Engineer: What surface does this nanobody cover, and what is it facing?

Analyst: A patch of helices and loops on the phosphatase-like domain of a beta-lactamase hydrolase-like protein from Alphaproteobacteria. Every structure and binding outcome here is computed, and none is measured.

Engineer: These are the sequences, numbered sequentially along each chain.

Target: MTDFRRVTDDLSVSPQIRVEDVEEAARQGFRTIINNRPDGETPDQPPSREIEAAAQAAGLAYFHIPVTGGPTPQQVETTGKVLADAARPVLAFCRSGTRSIVTWSLCQAASGARPRDELVELGRQAGYDLSGVLGG

Starting nanobody: EVQLLESGGGLVQPGGSLRLSCAASGRSISDFAMAWFRQAPGKERELVSEIFSDGATYYADSVKGRFTISRDNSKNTLYLQMNSLKPEDTAVYYCNAWRERDGRLDLYWGQGTLVTVSS

In silico complex, binder last:
């Protein structure tokens, strides 16, 4: 069973996905995967290269933007550029989904696409508390 | 909330040493991971070293053997001992604290302290 958590029509986040979950993401209509998890955080973790290979086989774009702790300003900028050009909808994941939704929300706030209180509410609806990073 | 204030930067000759401090205020950071990042002119901010709440450490390859990260939870303070400094270590050094718990990330950055390594 997959645990893809909708944030907006264009973005869902997830805890760590398995290699076989990539085909399910494609079946659900996702077009892009962003992996925000550094390789080697746990012994059981699928390597990024294996998920990338599955994404390529399923016709999905794949980006590995590993975030250790919180995203740097440069990672927020890079993620914003990827999201602007990516085929939608996008599935982003890390260990719990928290780093993925945090990074996305900082991109949204920096561009002015959504007000911070809206971002906090979208996070809450998806099961996350964004008030720690959005100044709330 | 939490404020991080770096100190200890300055001008030092190649081969010299500096000790950076990062004082945290507002709440205890003992359950946070703490890190030093640096940003040289025209470059991206990069992770230098990290110390987790359980004491585990990480060092970027460029600083291994020369820099030592430590923390004193009783003083709510993070340190970076920098030895054998090189001109390429010149950067603004930023203190960082983060904690992920129950779908929440608390994340704080300091304003930075300048380290210049030059003859």
């Amino acid at each position: 069973m997959t645990d893809f958590r909708r944030v907006t029509d264009d973005l869902s986040v997830s805890p760590q996905i398995r290699v076989e979950d990539v085909e399910e993401a494609a079946r659900q209509g996702f077009r892009t995967i962003i992996n925000n998890r550094p390789d080697g955080e746990t012994p059981d973790q699928p390597p990024s290269r294996e998920i990338e290979a599955a994404a390529q086989a399923a016709g999905l774009a794949y980006f590995h933007i590993p975030v250790t702790g919180g995203p740097t300003p440069q990672q927020v900028e890079t993620t914003g550029k990827v999201l602007a050009d990516a085929a939608r909808p996008v599935l982003a994941f890390c260990r719990s989904g928290t780093r993925s939704i945090v990074t996305w929300s900082l991109c949204q706030a920096a561009s002015g696409a959504r007000p911070r209180d809206e971002l906090v509410e979208l996070g809450r609806q998806a099961g996350y508390d964004l008030s720690g990073v959005l100044g709330g | 909330e939490v404020q991080l204030l770096e100190s200890g930067g300055g001008l030092v000759q190649p081969g010299g040493s500096l000790r950076l401090s990062c004082a945290a205020s507002g709440r205890s950071i003992s359950d946070f991971a703490m890190a030093w990042f640096r940003q040289a002119p025209g470059k991206e901010r990069e992770l230098v070293s990290e110390i987790f709440s359980d004491g585990a450490t990480y060092y970027a390859d460029s600083v291994k053997g020369r820099f030592t990260i430590s923390r004193d939870n009783s003083k709510n303070t993070l340190y970076l001992q920098m030895n054998s400094l090189k001109p390429e270590d010149t950067a603004v050094y930023y203190c960082n604290a983060w904690r992920e718990r129950d779908g929440r990330l608390d994340l704080y950055w300091g304003q930075g302290t300048l380290v210049t390594v030059s003859s």

Where do they meet?

Analyst: The binder's CDR3 reaches the target's Gly69 and Gly70, Ser96 to Val102, and Asp129 to Val133, while its framework rests on the target's Thr72 to Gln74.

Engineer: Is Glu100Arg + Gly103Ser + Leu107Lys likely to strengthen binding?

Analyst: No, it probably weakens it greatly, and no reliable pose emerges. Binder Glu100 hydrogen-bonds to the target's Ser96 and Thr98, and binder Leu107 lies against target Gly70. Positive charges may suit neither spot, though the three substitutions cannot be separated.

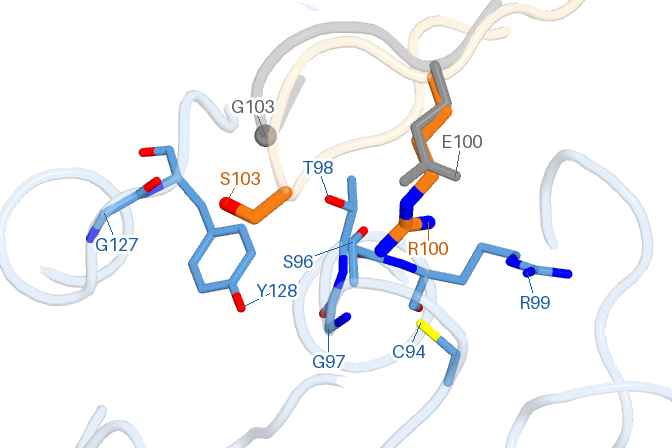
Glu100Arg and Gly103Ser laid onto the earlier pose near target Ser96, Thr98 and Arg99, with old side chains gray, new ones orange and target residues blue. Throughout, dashed lines are the polar contacts of just the one model drawn; only those that persist from model to model count as bonds in the text.

Engineer: Is binding enhanced by Trp98Tyr + Arg104Leu + Leu105Tyr?

Analyst: No, it is predicted to be sharply diminished, with no dependable pose. Leucine cannot reproduce binder Arg104's salt bridge to target Asp129, and tyrosine may fit poorly where binder Leu105 meets target Val102 and Val133.

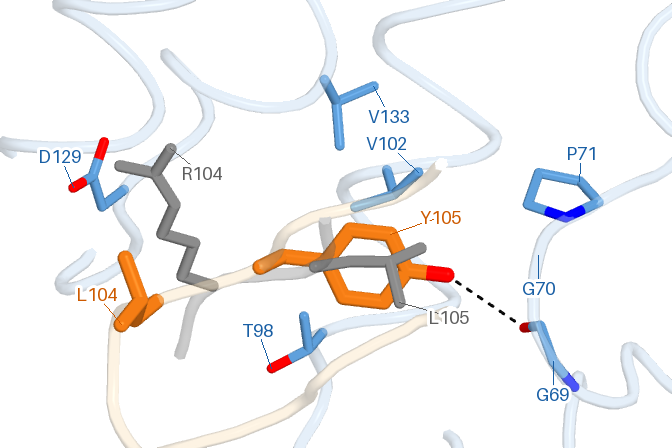
Leu105Tyr and Arg104Leu near target Val102, Asp129 and Val133.

Engineer: Does Arg104Lys + Leu105Asn + Leu107Thr weaken binding?

Analyst: Yes, severely in the prediction, and the pose is uncertain. Lysine keeps the charge facing target Asp129, but both binder leucines become smaller and polar, plausibly giving up hydrophobic packing.

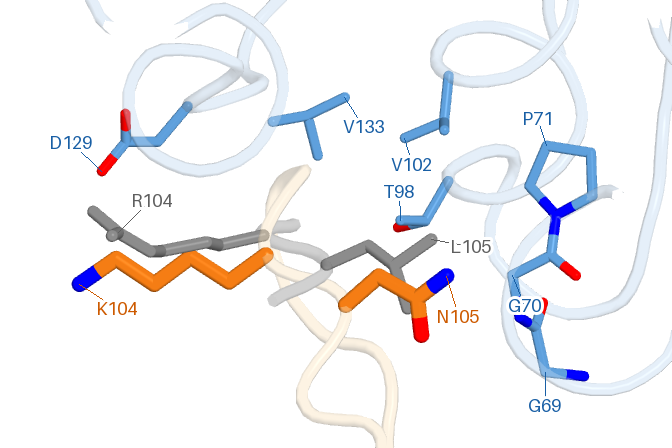
Leu105Asn and Arg104Lys near target Val102, Asp129 and Val133.

Engineer: Tag Glu100Pro + Arg104Tyr + Leu105Trp as better, worse or a tie.

Analyst: Far worse, as computed, without a trustworthy pose. The binder gives up both charged side chains that bond to the target's Ser96, Thr98 and Asp129, and tryptophan may crowd target Val102.

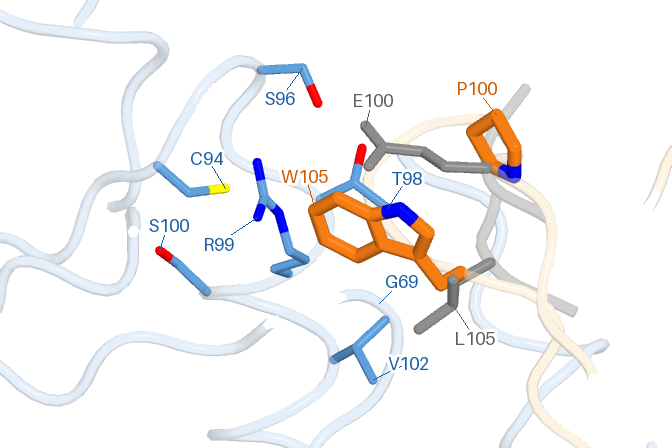
Leu105Trp and Glu100Pro laid onto the earlier pose near target Ser96, Thr98 and Val102.

Engineer: Would Gly103Pro + Leu107Phe tighten or loosen the grip?

Analyst: Loosen it greatly, the prediction says, leaving the pose unresolved. Binder Gly103 pairs backbone to backbone with target Asp129. Proline lacks an amide hydrogen and restricts the backbone, so it could break that pairing, which leaves phenylalanine's own effect unknown.

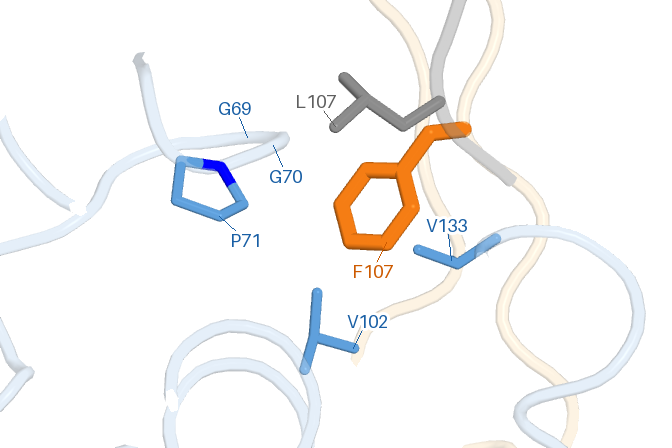
Leu107Phe near target Gly70, Pro71 and Val133.

Engineer: Does Trp98Phe + Glu100Ser + Leu105His bind more tightly or more loosely than the current lead?

Analyst: Much more loosely, by prediction, with no settled pose. The binder's ring against target Gly69 shrinks, serine has less reach than glutamate, and polar histidine replaces the leucine on the target's valines. Any could contribute.

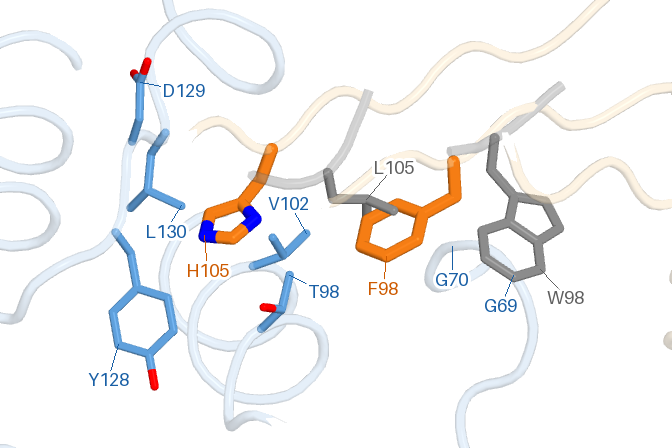
Leu105His and Trp98Phe near target Gly69, Thr98 and Val102.

Engineer: Is Glu50Leu + Glu100Gln + Arg104Leu likely to strengthen binding?

Analyst: No, it probably weakens it a great deal, and no convincing pose forms. Binder Glu50 only grazes target Thr68, and glutamine can still hydrogen-bond, so losing the salt bridge to target Asp129 is a plausible cause. The starting design remains the current lead.

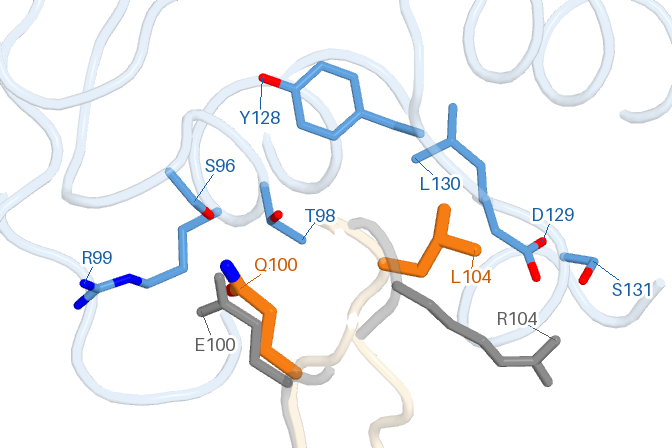
Glu100Gln and Arg104Leu laid onto the earlier pose near target Ser96, Thr98 and Asp129.

Engineer: Is binding enhanced by Ala56Thr + Tyr58Arg + Gly103Arg?

Analyst: Yes, it is predicted to be enhanced, and this becomes the current lead. Binder Arg103 keeps the backbone bond to target Asp129 and adds packing on target Tyr128, despite the like charge of target Arg5 nearby. The two CDR2 positions make no steady contact before or after, so the packing may explain the gain, but it is not isolated.

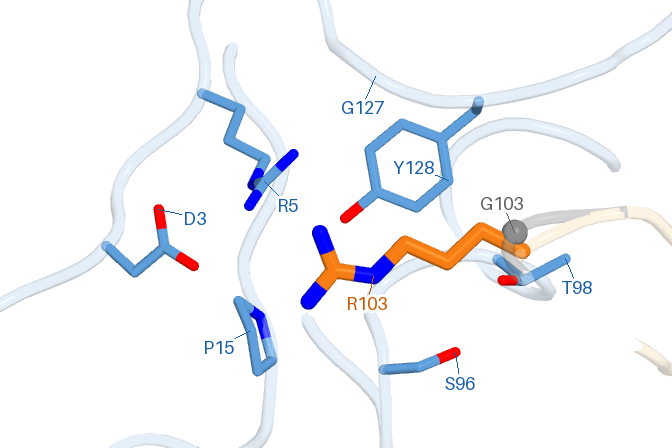
Gly103Arg near target Arg5, Gly127 and Tyr128.

Engineer: Does Asp102Pro + Leu107Phe weaken binding?

Analyst: No, it is expected to strengthen it, and both substitutions are carried forward. Where the leucine reaches only target Gly70, the phenylalanine also covers target Pro71, Leu106 and Val133, a nonpolar patch suited to a ring. Binder Pro102 gains backbone hydrogen bonds to target Ser96 and Thr98, while binder Glu100 leaves them for target Arg99. In hindsight, Gly103Pro looks the likelier problem in the earlier trial with Leu107Phe.

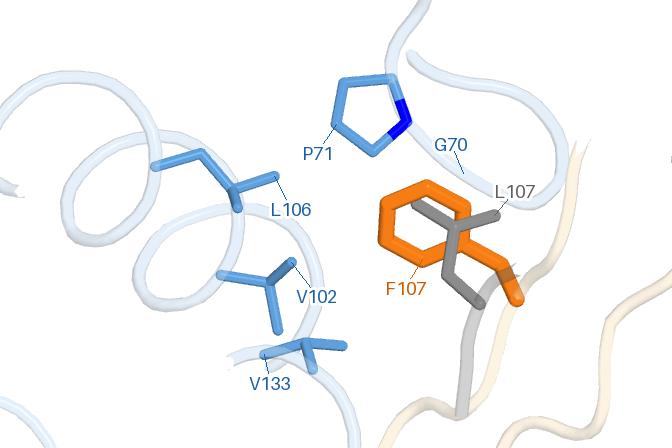
Leu107Phe near target Pro71, Leu106 and Val133.

Engineer: Tag Trp98Leu + Arg104Asn + Leu105Tyr as better, worse or a tie.

Analyst: Worse, in the prediction. Binder Asn104 bonds to target Asp129's backbone but forfeits the salt bridge. Binder Tyr105 leaves target Val102 for Gly70, Thr98 and Arg99, and binder Leu98 only brushes target Gly69. The new contacts apparently do not repay the losses.

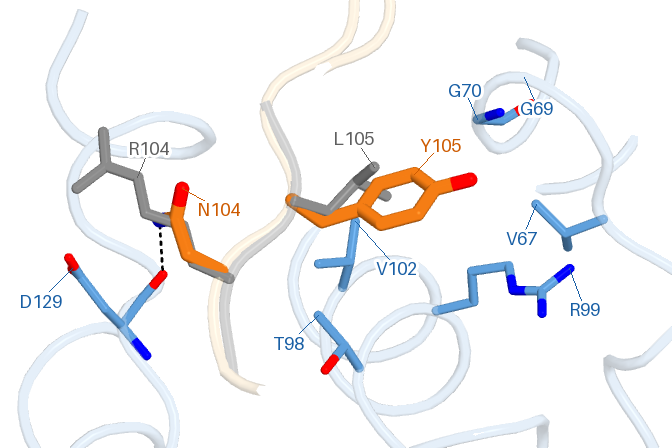
Leu105Tyr and Arg104Asn near target Gly70, Val102 and Asp129.

Engineer: Would Ser28Thr + Ile29Leu + Arg101Thr tighten or loosen the grip?

Analyst: Tighten it, as modelled, making this the current lead. Binder Arg101 hardly meets the target, whereas Thr101 makes a backbone hydrogen bond to target Thr98. The CDR1 positions have no steady target contact either way. The smaller residue may help CDR3 settle, though the credit stays with the set.

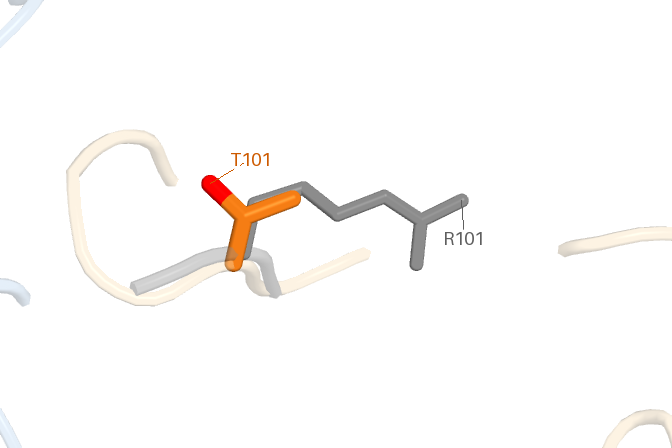
Arg101Thr, with no target residue close enough to be drawn.

Engineer: Does Glu50Leu + Pro102Leu + Phe107Trp bind more tightly or more loosely than the current lead?

Analyst: More loosely, by prediction. Binder Leu102 keeps the backbone bonds, and Trp107 keeps the ring's contacts while adding target Val102. However, binder Trp109 loses its hydrogen bond to target Pro71's backbone. The larger ring may displace it, but the contacts do not clearly explain the decline.

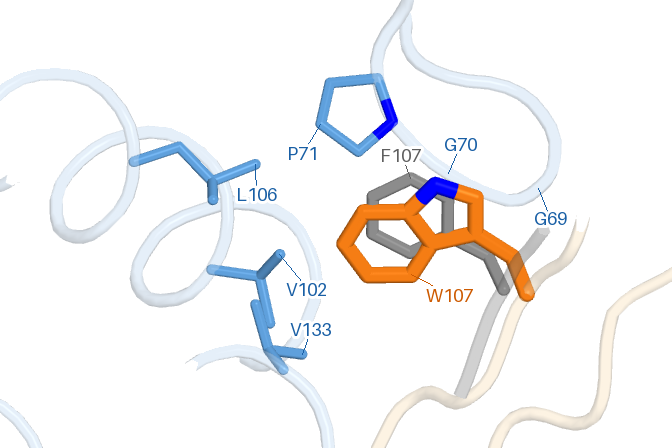
Phe107Trp near target Pro71, Val102 and Leu106.

Engineer: Is Arg99Lys + Arg103Thr + Phe107Tyr likely to strengthen binding?

Analyst: No, it is probably neutral, so the current lead stays. Binder Tyr107 covers the same patch as phenylalanine, and binder position 99 still makes no steady contact. Binder Thr103 keeps the backbone bond to target Asp129 and adds one to target Thr98, suggesting that arginine is dispensable there.

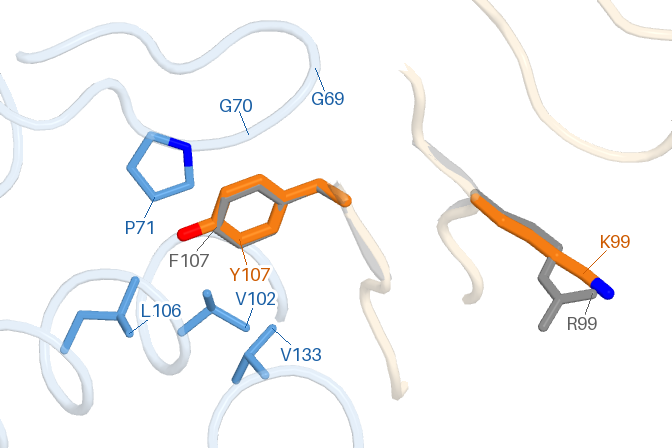
Phe107Tyr and Arg99Lys, with target Pro71, Leu106 and Val133 drawn.

Engineer: Is binding enhanced by Asn96Arg + Leu105Val?

Analyst: No, it is predicted to be greatly diminished. Binder Arg96 trades packing on target Gly69 for backbone bonds to target Thr68 and Gly70, and binder Val105 still touches target Val102. Yet the binder's Thr101 and Trp109 lose their hydrogen bonds and Phe37 leaves target Thr68. Perhaps the long arginine or the shorter valine shifts the fit.

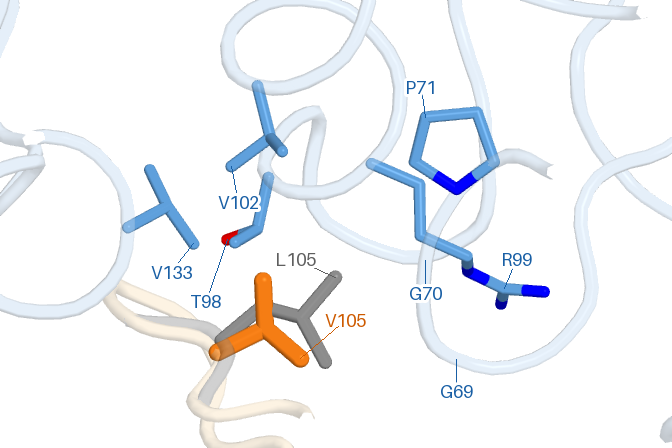
Leu105Val near target Thr98 and Val102.

Engineer: Does Asn96Asp + Asp106Glu + Phe107Leu weaken binding?

Analyst: Yes, it is expected to. Binder Leu107 retains only target Gly70, and binder Asp96 comes off target Gly69. Binder Trp109 also loses its hold on target Pro71 and Thr72, while binder position 106 is peripheral throughout. This fits a need for the ring, without isolating it.

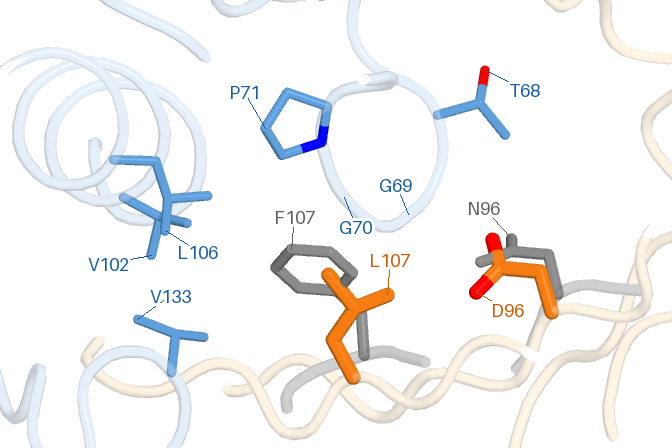
Phe107Leu and Asn96Asp near target Gly69, Pro71 and Leu106.

Engineer: Tag Trp98Leu + Glu100Asp + Pro102Asn as better, worse or a tie.

Analyst: A predicted tie, so nothing is carried forward. Binder Leu98 still packs on target Gly69, and Asn102 keeps the backbone bonds to target Ser96 and Thr98. The shorter binder Asp100 loses the salt bridge to target Arg99, which may be dispensable or offset by binder Trp109's new contacts with target Gly69 and Gly70.

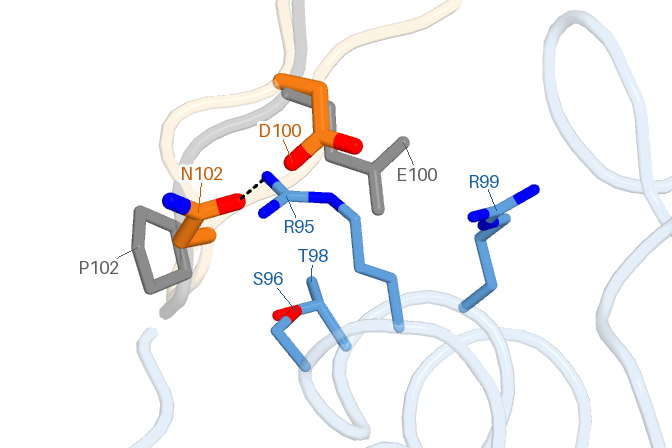
Pro102Asn and Glu100Asp near target Ser96, Thr98 and Arg99.

Engineer: Would Glu100Ile + Leu105Phe + Phe107Ser tighten or loosen the grip?

Analyst: Loosen it greatly, as computed. Binder Ser107 bonds to target Gly70's backbone but abandons the nonpolar patch. Binder Phe105 reaches target Gly70 and Pro71 but not Leu106 or Val133, so it seems a poor replacement. Binder Ile100 touches target Arg99 without a salt bridge.

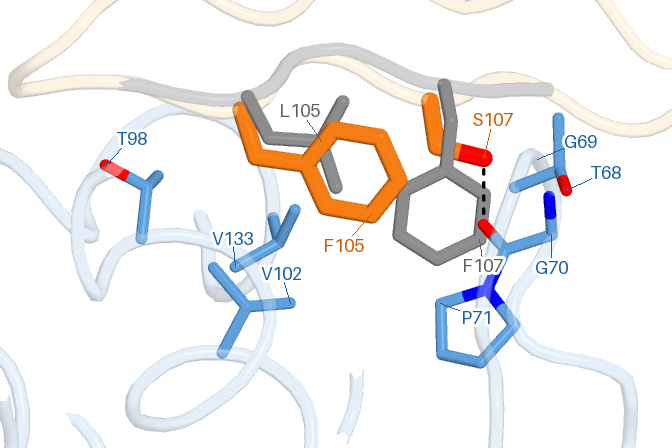
Leu105Phe and Phe107Ser near target Gly70, Pro71 and Val133.

Engineer: Which design comes out best overall?

Analyst: The one carrying Ser28Thr + Ile29Leu + Ala56Thr + Tyr58Arg + Arg101Thr + Asp102Pro + Gly103Arg + Leu107Phe. It is predicted to bind far better than the start, with a confidently modelled interface.

Final nanobody: EVQLLESGGGLVQPGGSLRLSCAASGRTLSDFAMAWFRQAPGKERELVSEIFSDGTTRYADSVKGRFTISRDNSKNTLYLQMNSLKPEDTAVYYCNAWRETPRRLDFYWGQGTLVTVSS

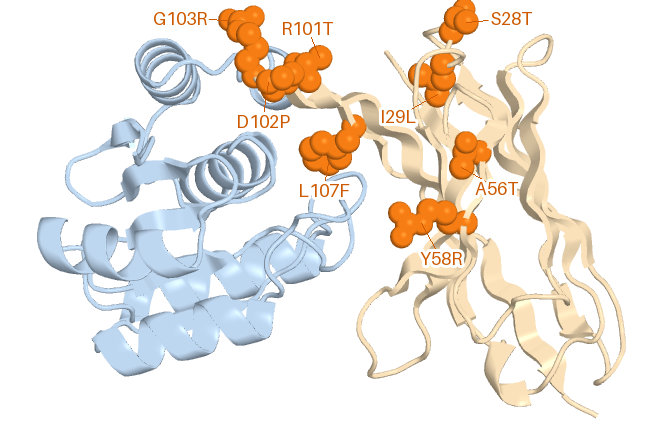
The whole final complex, with the target pale blue, the binder pale orange and side chains that differ from the start as orange spheres.

Engineer: What does this target want from a binder?

Analyst: The predictions favor phenylalanine or tyrosine at binder position 107, over the target's Gly70, Pro71, Leu106 and Val133. They also favor binder Arg104 against target Asp129 and binder Leu105 against target Val102. Every variant replacing either fares worse, though always with other substitutions present.

Binder positions 101 to 103 hold the target's Ser96, Thr98 and Asp129 through the backbone, and the lead's 102 and 103 tolerate some side-chain variety, as do 98 and 100. Binder Asn96 sits on target Gly69, and framework Phe37, Arg45 and Trp109 support the same target loop, from Thr68 to Thr72.

At binder positions, the predictions argue against proline at 103, charge at 96, aromatic or polar residues at 105, and small side chains or tryptophan at 107. These cautions are inferences from combined substitutions.